# Substitutions in a minibinder against a bacterial HEAT repeat protein

The target was a HEAT repeat domain-containing protein from bacteria.

Target sequence: MAREKRESWKEIDRKRDRGRSARNRKDRRSKLERVLEDPRMKERYLREAEKLFMGAKGRPQHSKDLMAIHESYGRAKFLSAVRHYVDTYGMPDDWGALLLLLDIKNDSELVCKAIEALCELAEGKGTVERKGLKSKLRVLSLTARDPEIRETADIRLTELS

Starting binder sequence: GDEELELLDDLIAGALWFIFNRAFIRTWRRIAARLRRLAGGEGADSDEFQRFLYRIFKRIREAFDKLMRRAIERAFEELEAQ

Predicted complex (target, then binder):
Amino acid sequence: MAREKRESWKEIDRKRDRGRSARNRKDRRSKLERVLEDPRMKERYLREAEKLFMGAKGRPQHSKDLMAIHESYGRAKFLSAVRHYVDTYGMPDDWGALLLLLDIKNDSELVCKAIEALCELAEGKGTVERKGLKSKLRVLSLTARDPEIRETADIRLTELS
Amino acid sequence: GDEELELLDDLIAGALWFIFNRAFIRTWRRIAARLRRLAGGEGADSDEFQRFLYRIFKRIREAFDKLMRRAIERAFEELEAQ
Repeated sequence: MAREKRESWKEIDRKRDRGRSARNRKDRRSKLERVLEDPRMKERYLREAEKLFMGAKGRPQHSKDLMAIHESYGRAKFLSAVRHYVDTYGMPDDWGALLLLLDIKNDSELVCKAIEALCELAEGKGTVERKGLKSKLRVLSLTARDPEIRETADIRLTELS
Repeated sequence: GDEELELLDDLIAGALWFIFNRAFIRTWRRIAARLRRLAGGEGADSDEFQRFLYRIFKRIREAFDKLMRRAIERAFEELEAQ
């Protein structure tokens, strides 16, 4: 299963001997090899692939808006930065940003959505990240003033066990 | 008992997470402000500059994440040795 692209293309090309197919495959392999060998070209192709995969989240404005959440944390503009981000892109995919959203005091819907998003991402995280999330959920389940937050945190903390 | 040790592990991981996350934000704020001043008003709004900032953001974040993981692992190793 874990074969290099170069070997895979060579095997495919061997099976089909049409002149047009051979010429097209030859050109494609030559271009691909140049991209893989040039760090600047490789970086450009990875950026374009990321944009296609992420949609709006692959755009430079998205990076600016995500960084604004981190930069405004603990300051007056934090909630507005989060709301602008969420209204434009939906919930962050970023683990660090989602953890910051849990500190919001006056928007329980956002906090509950952030808990849900973190728990979904936690399935792909290691023990360290999962323990950090469990710690935050335990605090929320005990101390949050909003009963919806306490209940959501408690349910998810139990499920993360 | 084992339940008390698990709770202690969670509290330590949570505390270290908060410490490193706050350190990352403080560091990033200083670096981002300096880079924006160097780029100037029009330069700071360009797509190229925003991509540059994001690359720096990610590199610094990875460095702090590595330090955090090592700190948590070391703390658990010390607790296990007791």

All structures and outcomes described here were computed, and none was measured.

## Design 1: position 61

The first substitution was R to Q at position 61, in the binder's third helix, where R61 formed a salt bridge with target D94. According to the prediction, the variant bound about as well as the starting design, which remained the current lead. Q61 only grazed target H70 and D94, but binder K58 took up a salt bridge with D94, which may have offset the loss.

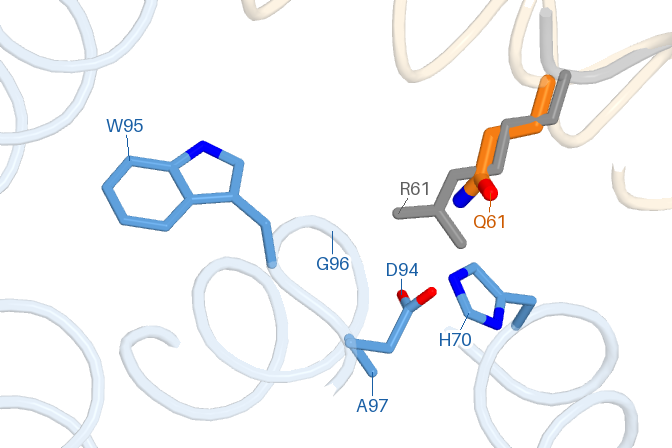
R to Q at position 61, with the old side chain in gray, the new one in orange, and target H70, D94, W95, G96 and A97 in blue. Each close-up shows one of several predicted models, with close polar atoms joined by dashes; the discussion ignores those that don't recur across predictions.

## Design 2: position 29

This design carried R to E at position 29, in the first helix. R29 hydrogen-bonded to the backbone of target E71 and Y73 and lay against target R75 despite their like charges. The binder bearing E29 was predicted to engage the target less tightly than the current lead. Its placement was uncertain. Although glutamate might seem a better neighbor for R75, it cannot donate hydrogen bonds to backbone carbonyls, and those bonds probably mattered more.

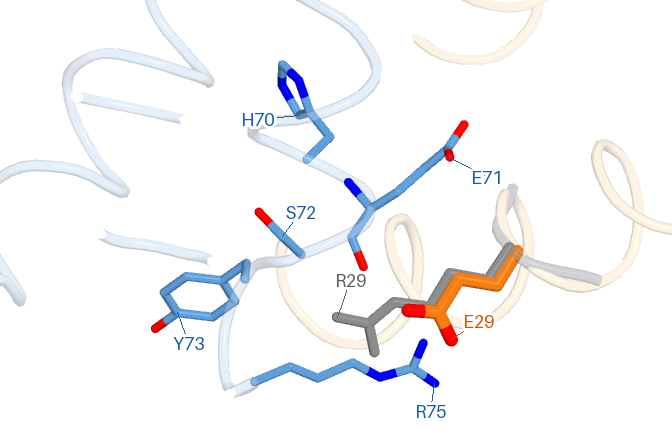
R to E at position 29, overlaid on the earlier pose beside target E71, Y73 and R75.

## Design 3: positions 18 and 61

F to D at position 18 was combined with R to Q at position 61. F18, in the first helix, had no persistent target contact, while R61 paired with target D94. The predicted consequence of this pair was improved binding, and the design became the current lead.

D18 formed a salt bridge with target K136, Q61 hydrogen-bonded to D94, and binder K58 again paired with D94. Because Q61 alone had made little difference, the new charge pair at position 18 was the likelier source of the gain, although the two substitutions may have cooperated.

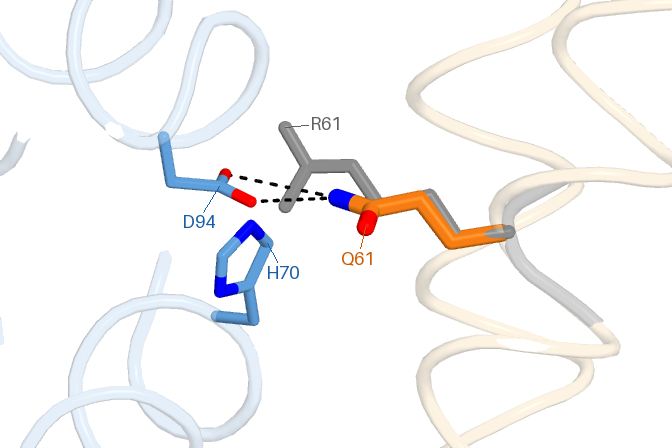
R to Q at position 61 beside target H70 and D94, with the old binder overlaid on the new pose.

## Design 4: position 39

The substitution A to R at position 39 affected a first-helix residue with no lasting target contact. Judged against the current lead, it conferred essentially no change in predicted binding and was not kept. R39 found no regular partner either, suggesting that the added charge lay too far from the target to matter.

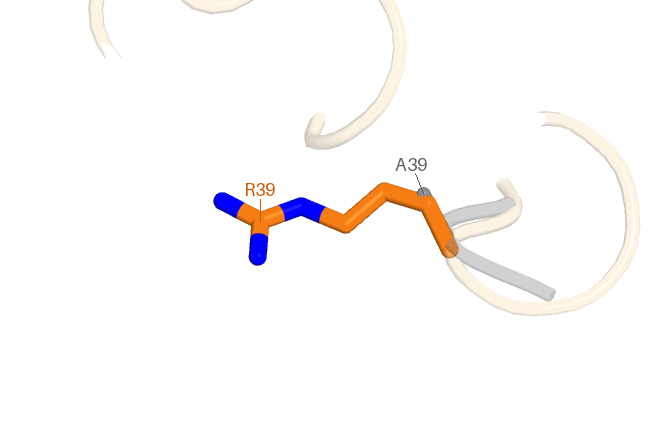
A to R at position 39, with the old binder overlaid on the new pose and no target residue near enough to draw.

## Design 5: position 36

Here the change was R to Y at position 36, in the first helix, where R36 made a salt bridge with target E71. Versus the current lead, the variant was predicted to bind far worse, and no reliable bound arrangement emerged. Tyrosine offers a bulky neutral ring in place of a flexible cation, so loss of the charge pair was a plausible cause.

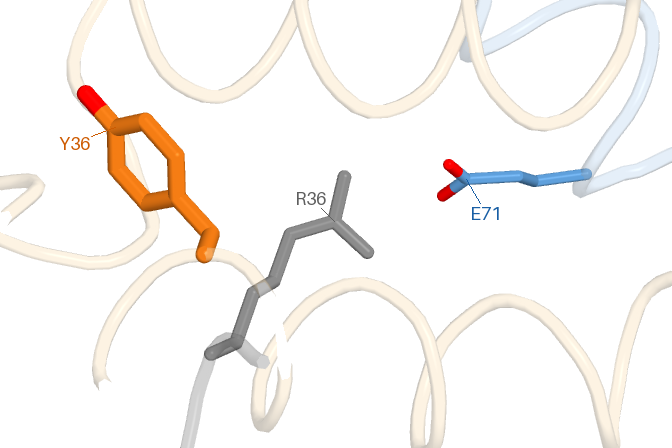
R to Y at position 36, overlaid on the earlier pose beside target E71.

## Design 6: position 35

This design carried L to F at position 35, a first-helix site without consistent target contact. Binding of the variant was expected to be weaker than that of the current lead. F35 also made no consistent contact, so the interface offered no direct explanation. The larger ring may have disturbed the binder's own packing.

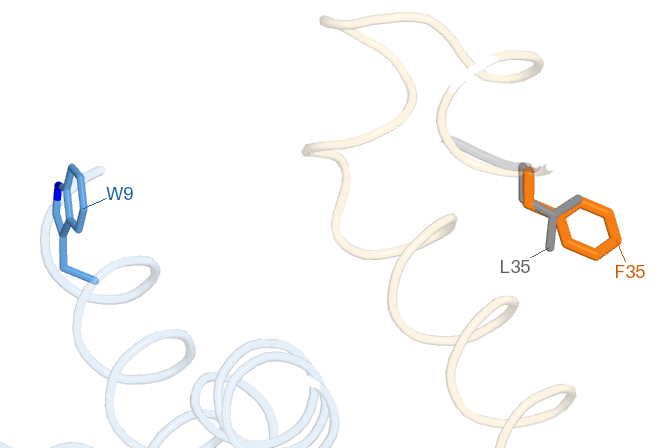
L to F at position 35, shown with target W9.

## Design 7: position 24

The substitution was F to W at position 24, in the first helix, where F24 only brushed target H70. According to the prediction, the variant bound worse than the current lead. W24 did rest against H70, but a backbone hydrogen bond between binder D10 and target S135 disappeared. Accommodating the larger indole may have shifted the helix, so that a local contact came at a cost elsewhere.

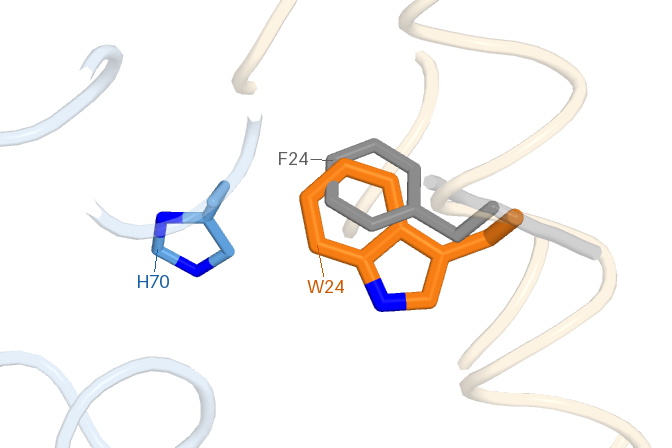
F to W at position 24, shown with target H70.

## Design 8: positions 35 and 36

L to I at position 35 was paired with R to Y at position 36. In the current lead, L35 had no regular target partner and R36 bridged to target E71. The binder bearing both was predicted to engage the target far less tightly, and it could not be placed with confidence. Y36 alone had produced a large decline in design 5, so it probably sufficed here, leaving the effect of I35 unresolved.

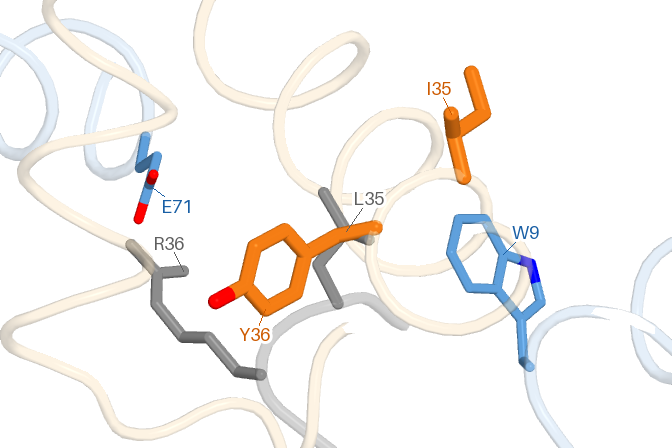
L to I at position 35 and R to Y at position 36, overlaid on the earlier pose with target W9 and E71.

## Design 9: positions 17 and 51

This design combined W to Y at position 17 with R to E at position 51. W17, in the first helix, lay against target W95, L99, E129 and G132, and R51, in the third, against target P60. With these substitutions, modelled binding held at about the level of the current lead, and neither was carried forward.

Y17 hydrogen-bonded to target W95 and contacted L99, V128 and E129, while E51 still met P60. A second aromatic residue apparently fitted at position 17, and the proline contact may have depended little on charge, although opposing effects could also have cancelled.

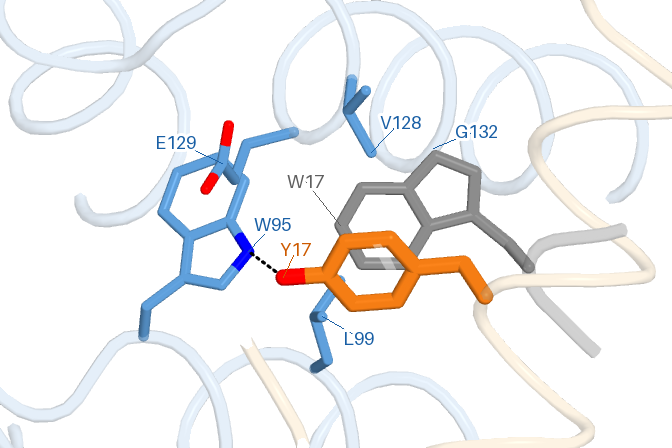
W to Y at position 17, shown with target W95, L99, V128, E129 and G132.

## Design 10: positions 57 and 73

Two third-helix substitutions were made, F to A at position 57 and E to K at position 73. F57 sat against target M67 and H70, whereas E73 scarcely reached target V128. Judged against the current lead, the pair conferred greatly diminished binding in the prediction. No dependable complex was obtained. Removing the phenyl ring plausibly left a gap at the interface, but its effect was not separated from that of the charge reversal.

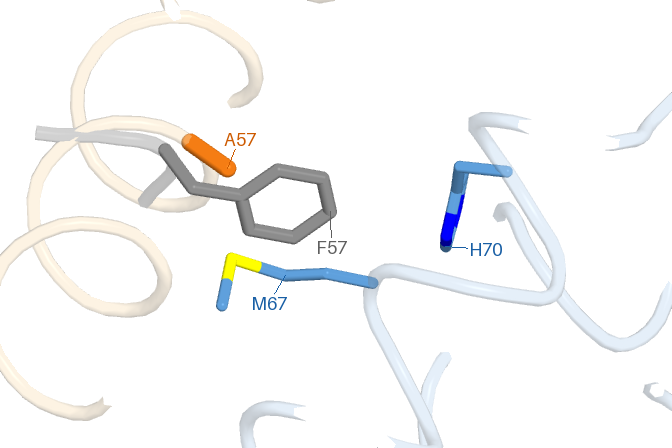
F to A at position 57, overlaid on the earlier pose beside target M67 and H70.

## Design 11: positions 18 and 22

D to L at position 18 accompanied R to P at position 22, both in the first helix. D18 paired with target K136, and R22 had no sustained target contact. Versus the current lead, the variant bound far worse in the computation, and its position on the target was unresolved. Leucine cannot form the salt bridge, and proline tends to break a helix, so either or both could have been responsible.

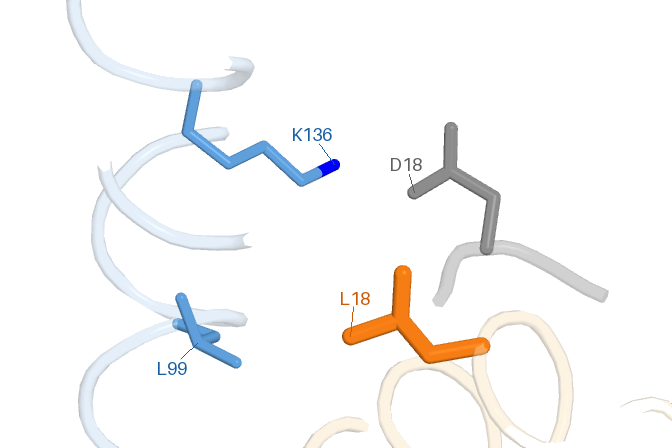
D to L at position 18, overlaid on the earlier pose beside target L99 and K136.

## Design 12: position 57

The single substitution F to E at position 57 replaced the ring that contacted target M67 and H70. Binding was expected to be far weaker than that of the current lead. The model gave no trustworthy pose, but here the effect belonged to one position. A carboxylate is costly to bury against methionine and probably could not reproduce the packing of an aromatic ring.

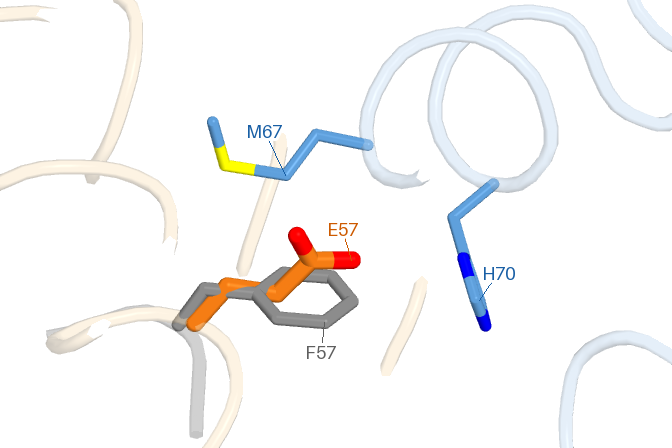
F to E at position 57, overlaid on the earlier pose beside target M67 and H70.

## Design 13: positions 48 and 54

E to M at position 48 was combined with Y to Q at position 54, both in the third helix. E48 lacked a regular target partner, while Y54 nestled against target S63, L66 and M67. According to the prediction, the variant bound far worse than the current lead, and its contacts could not be assigned. Glutamine may have covered this largely nonpolar patch poorly, although a contribution from M48 was not excluded.

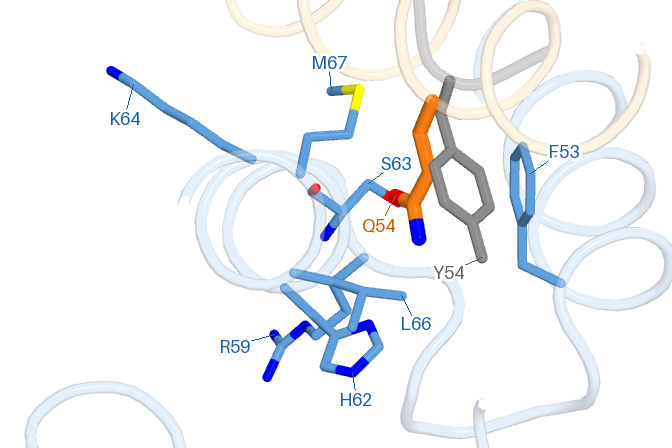
Y to Q at position 54, overlaid on the earlier pose among target residues including S63, L66 and M67.

## Design 14: position 9

The substitution was D to E at position 9, in the first helix, where D9 made only glancing contact with target K131. The binder bearing E9 was predicted to engage the target far more tightly than the current lead, and replaced it.

E9 lay along K131 and formed a salt bridge with it, probably because the extra methylene brought the same charge within reach. Binder W17 meanwhile lost its contacts with target W95, E129 and G132, suggesting that these particular contacts were dispensable.

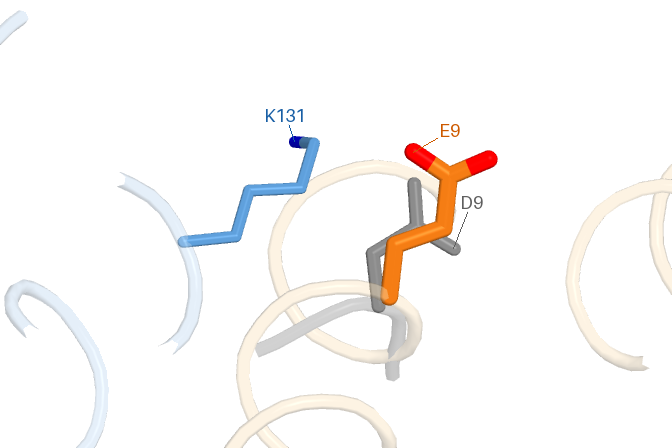
D to E at position 9, shown with target K131.

## Design 15: position 72

This design carried I to A at position 72, in the third helix, where I72 touched target V128. The computed consequence was a large improvement in binding over the current lead, and the substitution was carried forward. A72 still touched V128, while binder W17 gained packing against target G96, and binder R69 against target E129. The smaller side chain may have let the binder settle more closely onto the target.

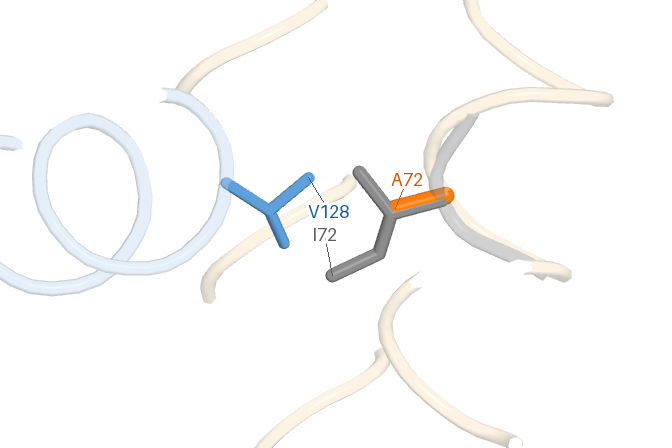
I to A at position 72 beside target V128, with the old binder overlaid on the new pose.

## Design 16: positions 14 and 53

G to I at position 14 was paired with L to V at position 53. G14, in the first helix, skimmed target G132 and S135, and L53, in the third, contacted target M67. Judged against the current lead, the pair conferred much weaker predicted binding and was not retained. No well-defined pose emerged. Isoleucine may have crowded the facing target helix, and the shorter valine may have withdrawn from M67, but neither was tested alone.

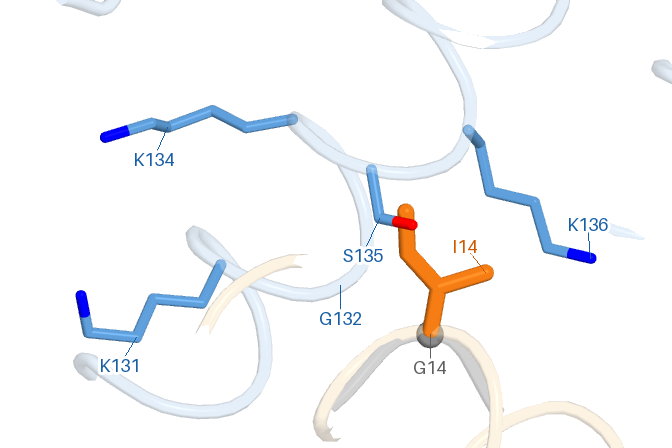
G to I at position 14, overlaid on the earlier pose among target residues including G132 and S135.

## Final design and preferences of the target

Design 15 ranked best overall, with a confidently modelled interface and far better predicted binding than the start. It carried D to E at position 9, F to D at position 18, R to Q at position 61 and I to A at position 72.

Final binder sequence: GDEELELLEDLIAGALWDIFNRAFIRTWRRIAARLRRLAGGEGADSDEFQRFLYRIFKRIQEAFDKLMRRAAERAFEELEAQ

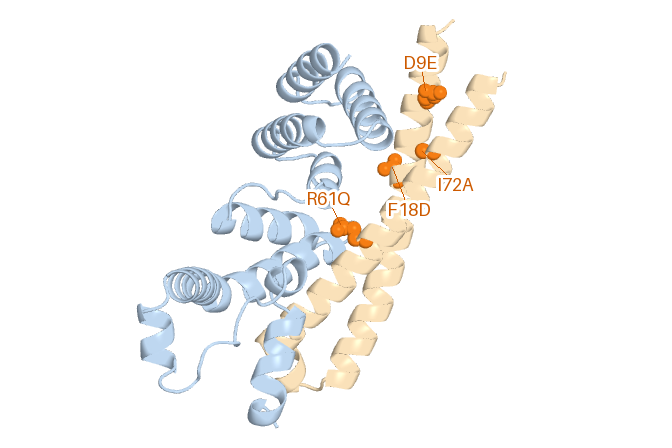
The final complex, with the target in pale blue, the binder in pale orange and side chains differing from the start as orange spheres.

The predictions favored acidic side chains along the binder's first helix, facing the target's basic patch. E9 reached target K131 better than aspartate did, and D18 paired with target K136. Binder E6 and D10, which were never varied, together added salt bridges to target K131, K134 and R138. Farther along, arginine was preferred at position 29, for hydrogen bonds to the target backbone, and at position 36, opposite target E71. Target D94 could be served by either R61 or K58 of the binder.

Around target M67, the modelled interface rested on large aromatic and nonpolar binder residues, namely W28, L53, Y54 and F57, with the most direct evidence for F57. Elsewhere less bulk was favored, with alanine over isoleucine at position 72, phenylalanine over tryptophan at position 24 and leucine over phenylalanine at position 35. The predictions argued against glutamate at position 29 or 57 and tyrosine at position 36. On the weaker evidence of paired substitutions, they also disfavored removing the ring at position 54, adding bulk at position 14 and placing proline within the first helix.